# Substitutions in a minibinder against a bacterial ribbon-helix-helix protein

The target is a bacterial ribbon-helix-helix domain-containing protein, or possibly one domain of it: MRDRRSVVRVQTGVRMEKRILQVLKALANSLDLTLGDLLEGIVLHAFEGKAPFSPGTLEKIRTLRQVYDLDLEAADSHQLTEPPAGPSRRRASRKTNARHR

The starting design is a minibinder of 81 residues: SYFERLVRRFRGKGSVEERLPNGYFIFVFFDPETGLYNVLLLDSSKKPKVQLKFKTEDELREFLRDDGLSDLFERFLRARQ

In silico complex, binder last:
């Protein structure tokens, strides 16, 4: 499990809550990881039903959450909205939020 | 502690510090021994909790700008002159 593995990576964009992203970027830096490496680790742990972070890393996260005022909790997931972007045009107004589990 | 020694070593020597909302502090310095730009996040008692490191001045600038701290970055540049 310690051997390096050759993989293919692709680039994509996401929209994410600002404070969540601020915490993730700072955490990745603190752990000497790229943001992508951090996210891959979180996702793989989540896919296996495993906790991704040690108690020490959770303490760093707690600090970063306070620094960035990230008061969202897991229970808030899928419950987030954005303010309107401004006057809508007809072809730009069909979007709905999808819920996924 | 190691982080407390870093703060004592670099305070007043090209570093800058700012109080954040919620009473936390951010302390910014360049460490010539590592060649890295450093950010320490301190709690309300100024106990250091998190260290961030950046290889370049531009990476530090972008990080601080994205956090709304461009004025802190400009103070850091002036303090290093």
């Amino acid at each position: 499990m310690r051997d390096r593995r050759s993989v293919v990576r692709v680039q994509t964009g996401v929209r994410m809550e600002k404070r969540i992203l601020q915490v993730l970027k700072a955490l990745a830096n603190s752990l000497d990881l790229t943001l992508g490496d951090l996210l891959e680790g979180i996702v793989l742990h989540a896919f296996e039903g495993k906790a991704p972070f040690s108690p020490g890393t959770l303490e760093k996260i707690r600090t970063l959450r306070q620094v960035y005022d990230l008061d969202l909790e897991a229970a808030d997931s899928h419950q987030l909205t954005e303010p309107p972007a401004g006057p809508s045009r007809r072809r730009a107004s069909r979007k709905t939020n999808a819920r996924h589990r | 502690s190691y982080f407390e020694r870093l703060v004592r070593r670099f305070r007043g020597k090209g570093s800058v510090e700012e109080r954040l909302p919620n009473g936390y502090f951010i302390f910014v310095f360049f460490d010539p021994e590592t060649g890295l730009y450093n950010v320490l996040l301190l709690d309300s008692s100024k106990k250091p909790k998190v260290q961030l490191k950046f290889k370049t001045e531009d990476e530090l600038r972008e990080f601080l700008r994205d956090d709304g701290l461009s004025d802190l970055f400009e103070r850091f540049l002036r303090a290093r002159q």

The site is mostly helical, with target Gln22, Lys25, Ala26, Asn29 and Ser30 in one stretch and Thr63, Leu64, Gln66, Val67 and Tyr68 in another, followed by Asp69 in a loop. The binder meets it with three strands, a loop and its second helix. All structures and outcomes here are computed predictions, and none is measured. Each design is compared with the parent sequence, the best so far, which is replaced only when a design improves on it.

Design 1. Consider Phe54 to Gln, in binder strand 4, where the phenylalanine rests against target Asn29. Relative to the parent sequence, predicted affinity is greatly lowered. The variant cannot be placed on the target with confidence, so its contacts are unknown. The ring may supply packing, at the interface or within the binder, that a polar amide cannot.

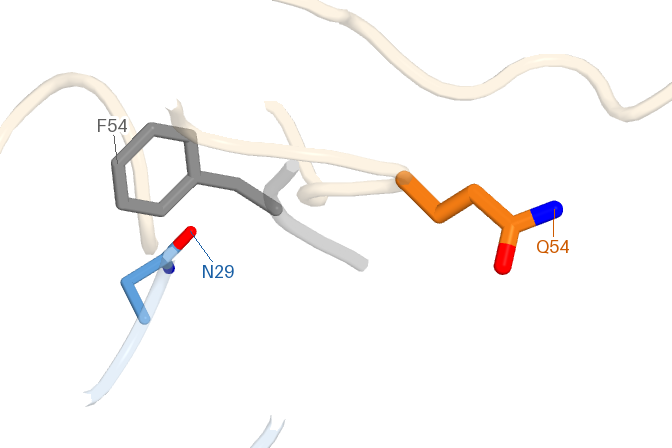
Phe54 to Gln, laid onto the parent's pose beside target Asn29, with the old side chain gray, the new one orange and the target blue. Each close-up shows one of several predicted models, with close polar atoms joined by dashes; the text follows the consensus of the predictions, so the two can differ.

Design 2. Binder Asn22, a loop residue hydrogen-bonded to the backbone of target Gln66, is changed to Glu. This binder is predicted to perform much like the parent. Glu22 lies near the like charge of target Asp69, and binder Asp67 loses its bond to target Gln22. Apparently these changes cost little overall.

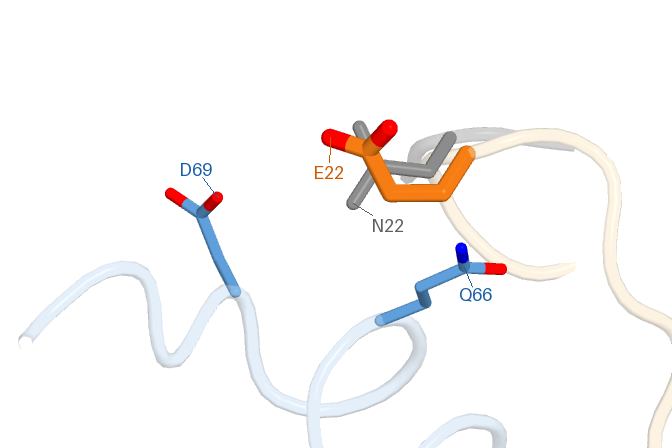
Asn22 to Glu, with target Gln66 and Asp69.

Design 3. Leu52 to Gln replaces a strand 4 side chain that lies against target Ala26, Asn29 and Ser30. Per the model, it probably impairs recognition severely. No reliable complex emerges. A likely reason is that burying an amide against Ala26 strips it of water without adequate compensation.

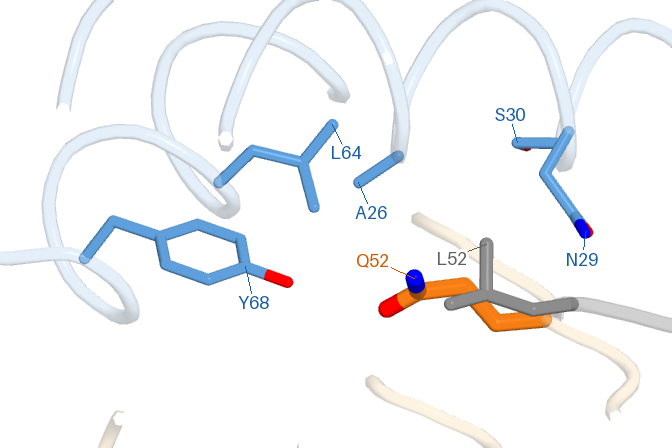
Leu52 to Gln, with target Ala26, Asn29, Ser30, Leu64 and Tyr68.

Design 4. Asp67 to Thr alters binder helix 2, where the aspartate hydrogen-bonds to target Gln22 and Tyr68 and leans on the latter. The model estimates that binding is essentially unchanged. Thr67 touches target Val67 and Tyr68. Elsewhere, binder Leu41, Lys49 and Phe63 gain contacts while Asn22, Tyr24 and Phe54 lose some, so gains and losses may cancel.

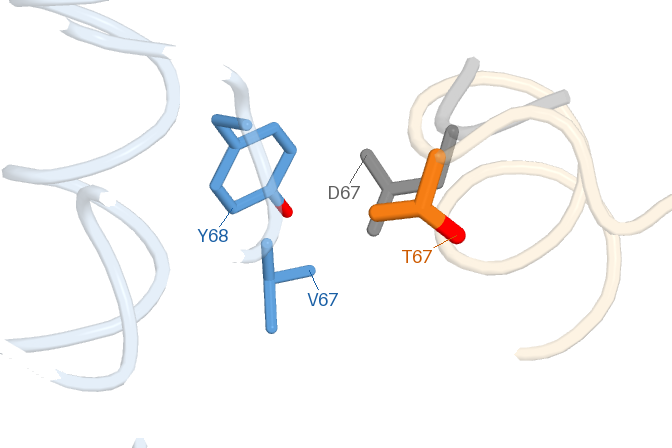
Asp67 to Thr, with the parent laid onto the new pose beside target Val67 and Tyr68.

Design 5. Consider Leu52 to Thr, again at the position covering target Ala26, Asn29 and Ser30. Predicted affinity falls far below the parent's, and the model finds no dependable binding arrangement. Threonine is probably too short and polar to cover the patch as leucine does.

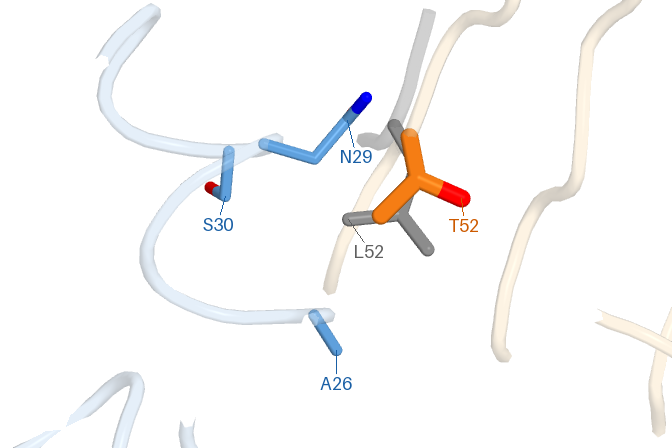
Leu52 to Thr, with target Ala26, Asn29 and Ser30.

Design 6. Val50 to Ser changes a strand 4 residue packed against target Thr63 and Leu64. This binder is predicted to underperform the parent. Serine only grazes those two residues, which suggests that the position needs enough nonpolar bulk to reach the target helix.

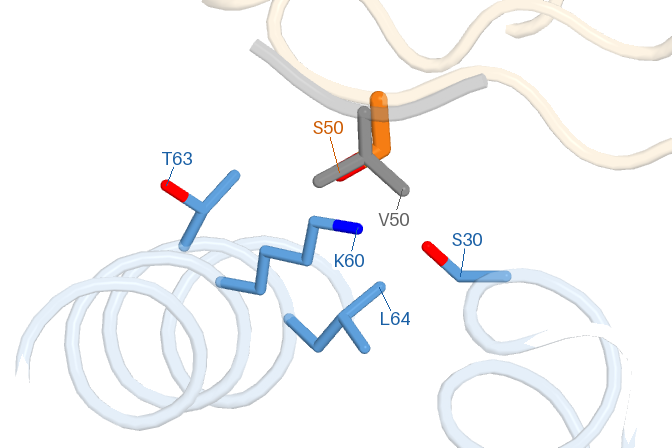
Val50 to Ser, with target Ser30, Lys60, Thr63 and Leu64.

Design 7. Phe54 to Arg puts a charged side chain in place of the ring beside target Asn29. Per the model, recognition is probably much impaired, and the binder's placement is uncertain. Size alone seems no substitute for a flat hydrophobic ring, although the contact with Asn29 hardly explains so large a loss.

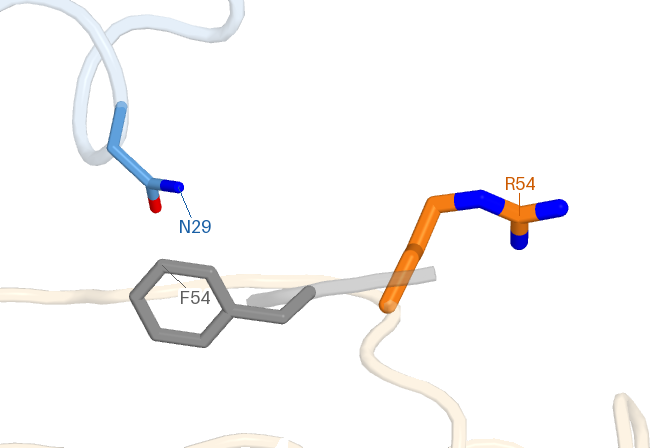
Phe54 to Arg, laid onto the parent's pose beside target Asn29.

Design 8. Val50 to Tyr enlarges the side chain facing target Thr63 and Leu64. The model estimates little change in binding. Tyr50 keeps both contacts, reaches target Lys60 and Ser30, and hydrogen-bonds to the serine. However, binder Lys49 leaves target Thr63 and binder Leu52 leaves Ser30, perhaps offsetting the gain.

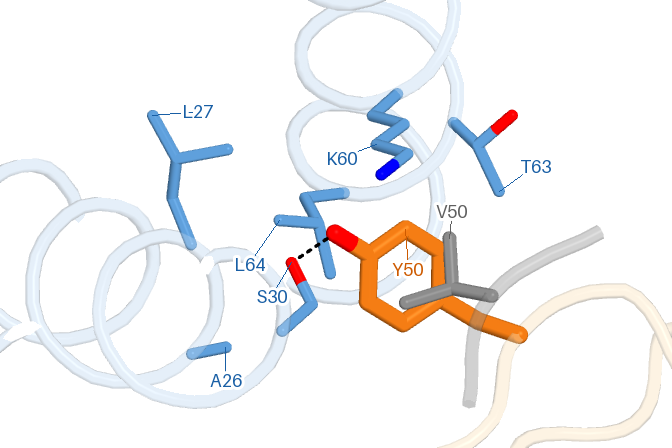
Val50 to Tyr, with target Ala26, Leu27, Ser30, Lys60, Thr63 and Leu64.

Design 9. Consider Tyr24 to Phe, in binder strand 2, where the tyrosine lies on target Gln66 and Val67 and hydrogen-bonds to Gln66. Predicted affinity is raised, and this design becomes the parent sequence. Phe24 gives up the hydrogen bond but keeps the packing and adds target Thr63. Without a hydroxyl to accommodate, the ring may settle better against the helix.

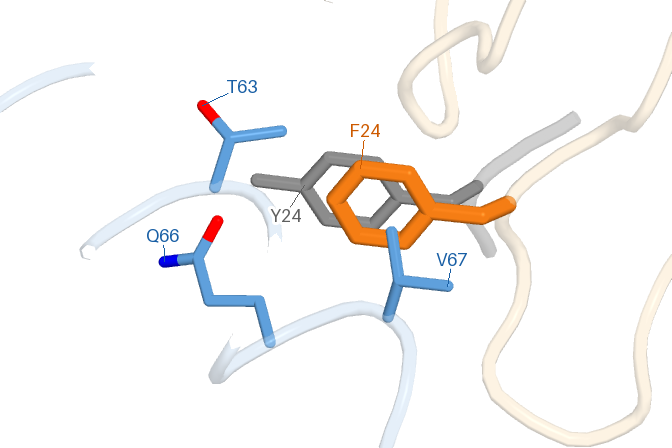
Tyr24 to Phe, with target Thr63, Gln66 and Val67.

Design 10. Binder Asn22 is changed to Val. In the new parent, the asparagine hydrogen-bonds to the backbone of target Gln66 and Val67 and also rests on Val67. The variant is expected to perform like the parent. Valine retains only the packing, implying that those bonds bring little net benefit.

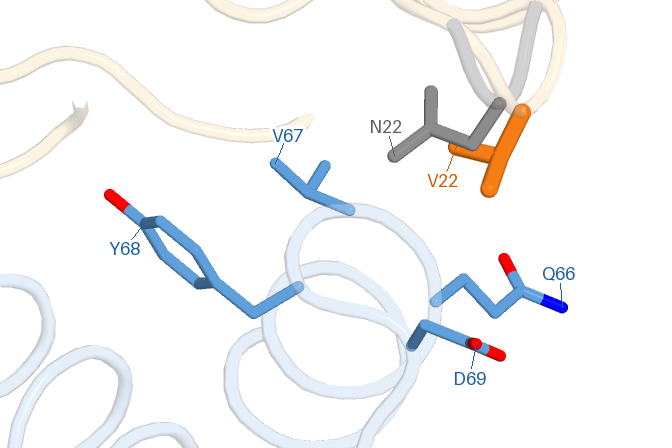
Asn22 to Val, with target Gln66, Val67, Tyr68 and Asp69.

Design 11. Leu52 to Met puts an unbranched side chain where leucine meets target Ala26, Asn29 and Ser30. Per the model, it probably leaves recognition intact. Met52 holds Ala26 and Asn29 but not Ser30, and the parent's salt bridge from binder Asp66 to target Lys25 is lost. Methionine presumably serves because it is hydrophobic, flexible and close to leucine in volume.

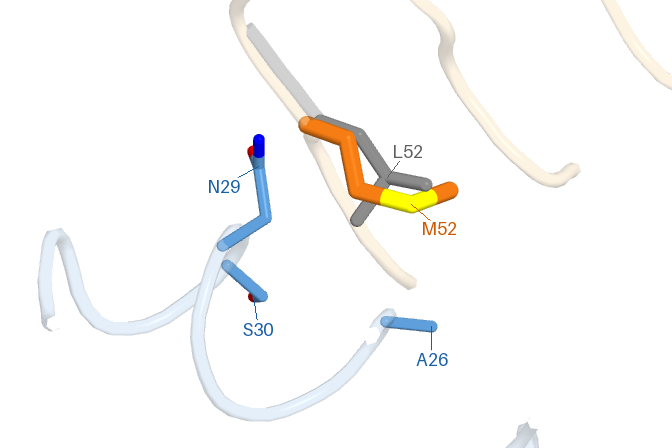
Leu52 to Met, with target Ala26, Asn29 and Ser30.

Design 12. Leu41 to Tyr alters binder strand 3, where the leucine touches target Val67. The model estimates a large boost in binding, and this design, which retains Phe24, becomes the parent sequence. Tyr41 spans target Leu64 and Val67 and hydrogen-bonds to target Tyr68. The ring probably fills this hydrophobic patch more completely, outweighing the loss of binder Val50's contact with Leu64 and of the salt bridge to target Lys25.

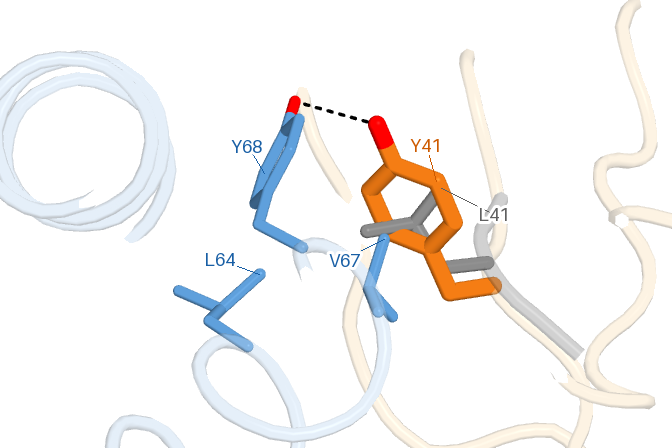
Leu41 to Tyr, with target Leu64, Val67 and Tyr68.

Design 13. Consider Asp67 to Leu, replacing a residue that now both touches and hydrogen-bonds to target Tyr68. Predicted affinity is neither appreciably raised nor lowered. Binder Leu67 and Tyr41 both pack against Tyr68, binder Val50 regains target Leu64, and binder Phe54 leaves target Asn29. Nonpolar contact seems to compensate for the missing bond.

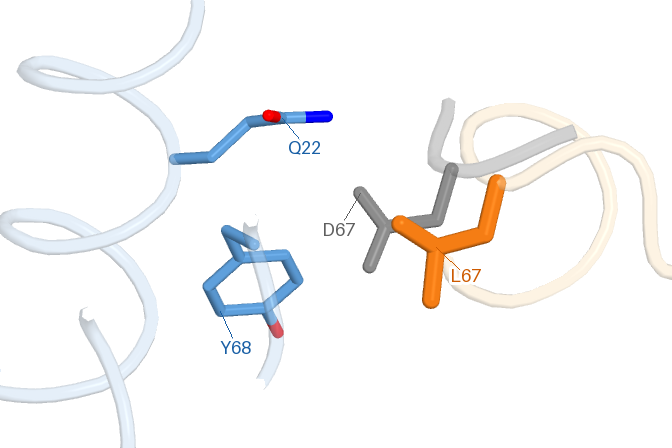
Asp67 to Leu, with target Gln22 and Tyr68.

Design 14. Leu77 to Glu changes a residue in binder helix 3 that has no persistent contact with the target. This binder is predicted to match the parent. Glutamate makes no lasting contact either, which probably accounts for the result.

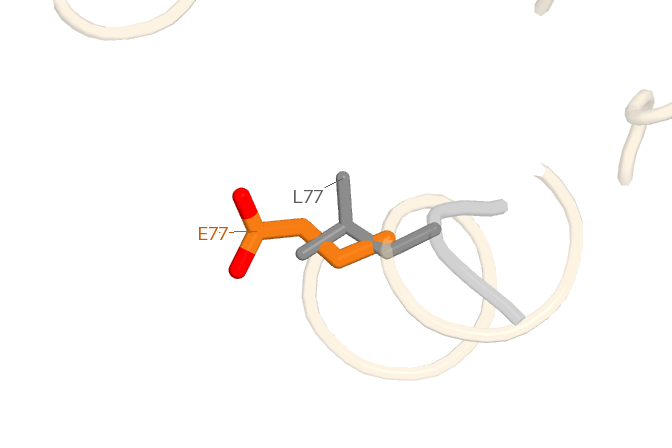
Leu77 to Glu, with no target residue near enough to draw.

Design 15. Asn22 to Ser shortens the loop residue that bonds to the backbone of target Gln66 and Val67. Per the model, it probably enhances recognition, and Ser22 joins Phe24 and Tyr41 in the parent sequence. Serine keeps the backbone bond and packing at Val67, and binder Asp66 recovers its salt bridge with target Lys25. A small hydrogen-bonding side chain may let the binder seat more comfortably.

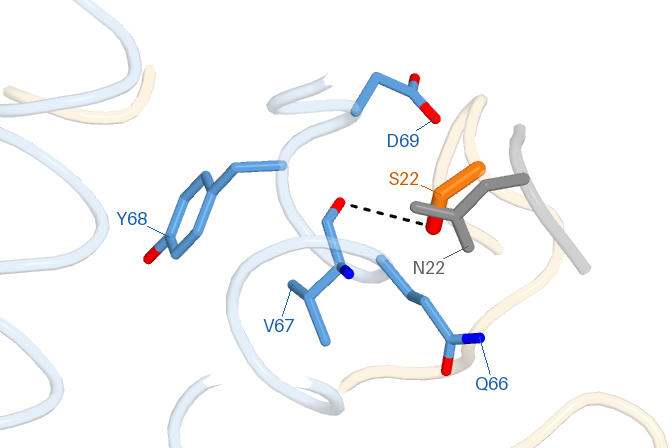
Asn22 to Ser, with target Gln66, Val67, Tyr68 and Asp69.

Design 16. Phe27 to Met alters a position in binder strand 2 that does not consistently touch the target. The model estimates about the same binding. Methionine likewise stays out of the interface, and the binder apparently tolerates this nonpolar exchange.

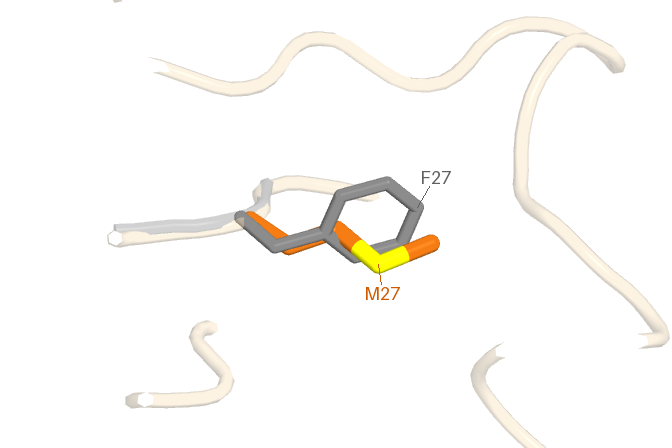
Phe27 to Met, with no target residue near enough to draw.

Design 17. Consider Leu52 to Phe, at the position facing target Ala26, Asn29 and Ser30. Relative to the parent, predicted affinity is sharply lowered, and no convincing complex is obtained. Since methionine is tolerated, the likely fault is the bulk and rigidity of the ring. Hydrophobicity alone appears insufficient here.

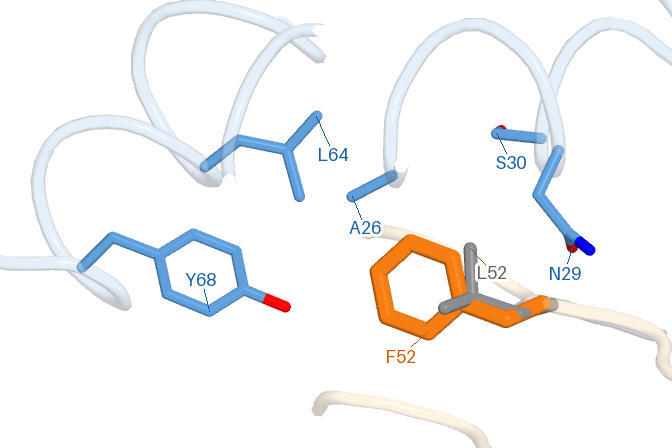
Leu52 to Phe, with target Ala26, Asn29, Ser30, Leu64 and Tyr68.

Design 18. Tyr41 to Phe removes the hydroxyl that bonds to target Tyr68 from the ring lying on target Leu64 and Val67. This binder is predicted to perform like the parent, so Tyr41 stays. Phe41 preserves both packing contacts, suggesting that the gain in design 12 comes mainly from the ring.

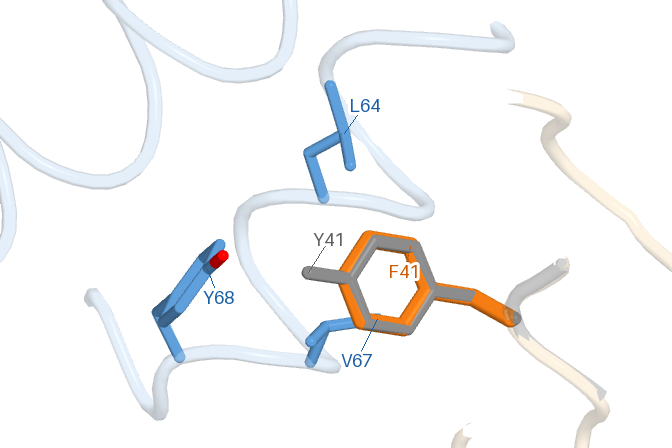
Tyr41 to Phe, with target Leu64, Val67 and Tyr68.

Design 19. Val50 to Ile adds one carbon to a side chain that touches target Thr63 and Leu64 in the current parent. Per the model, recognition is probably unaffected. Isoleucine keeps both contacts and extends to target Lys60. As with tyrosine, reaching beyond the surface that valine covers seems to add little.

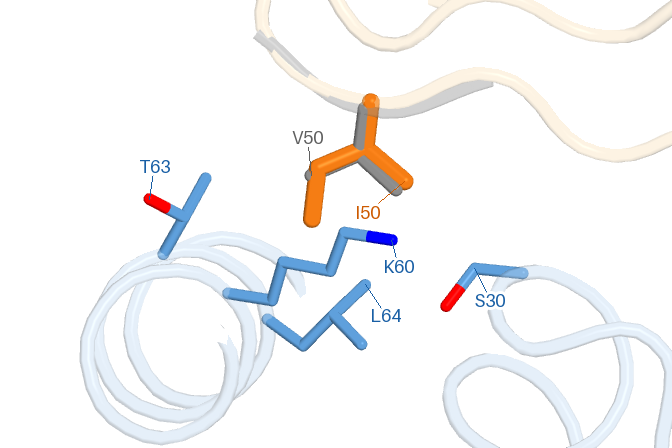
Val50 to Ile, with target Ser30, Lys60, Thr63 and Leu64.

The best overall is design 15, which combines Asn22 to Ser, Tyr24 to Phe and Leu41 to Tyr. Its interface is modelled with confidence, and its predicted binding is far better than that of the starting design.

Its sequence is: SYFERLVRRFRGKGSVEERLPSGFFIFVFFDPETGLYNVLYLDSSKKPKVQLKFKTEDELREFLRDDGLSDLFERFLRARQ

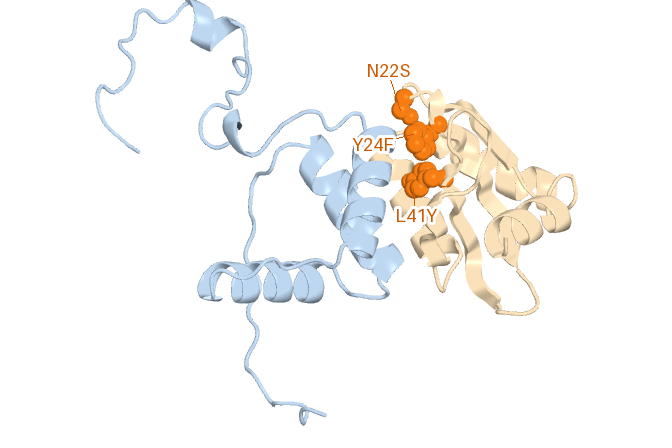
The whole final complex, with the target pale blue, the binder pale orange and the side chains that differ from the start as orange spheres.

Against this target, the predictions favor nonpolar coverage of the helix bearing Thr63, Leu64 and Val67. On the binder, this means an aromatic ring at position 41 (Tyr or Phe), Phe rather than Tyr at 24, and at least the bulk of Val at 50, where Ile and Tyr also serve but Ser falls short. Facing target Ala26 and Asn29, the requirements appear stricter. Binder position 52 calls for Leu or Met, with Gln, Thr and Phe to be avoided, and position 54 is best left as Phe rather than Gln or Arg.

Among polar contacts, the predictions favor a small Ser at binder position 22, bonded to the backbone of target Val67. The best design also has a salt bridge from binder Asp66 to target Lys25 and a bond from the backbone of binder Lys53 to target Asn29, though neither position is varied. Binder position 67 accepts Asp, Thr or Leu beside target Tyr68. Overall, a hydrophobic side chain of suitable size and shape is predicted to matter more at this site than an additional hydrogen bond.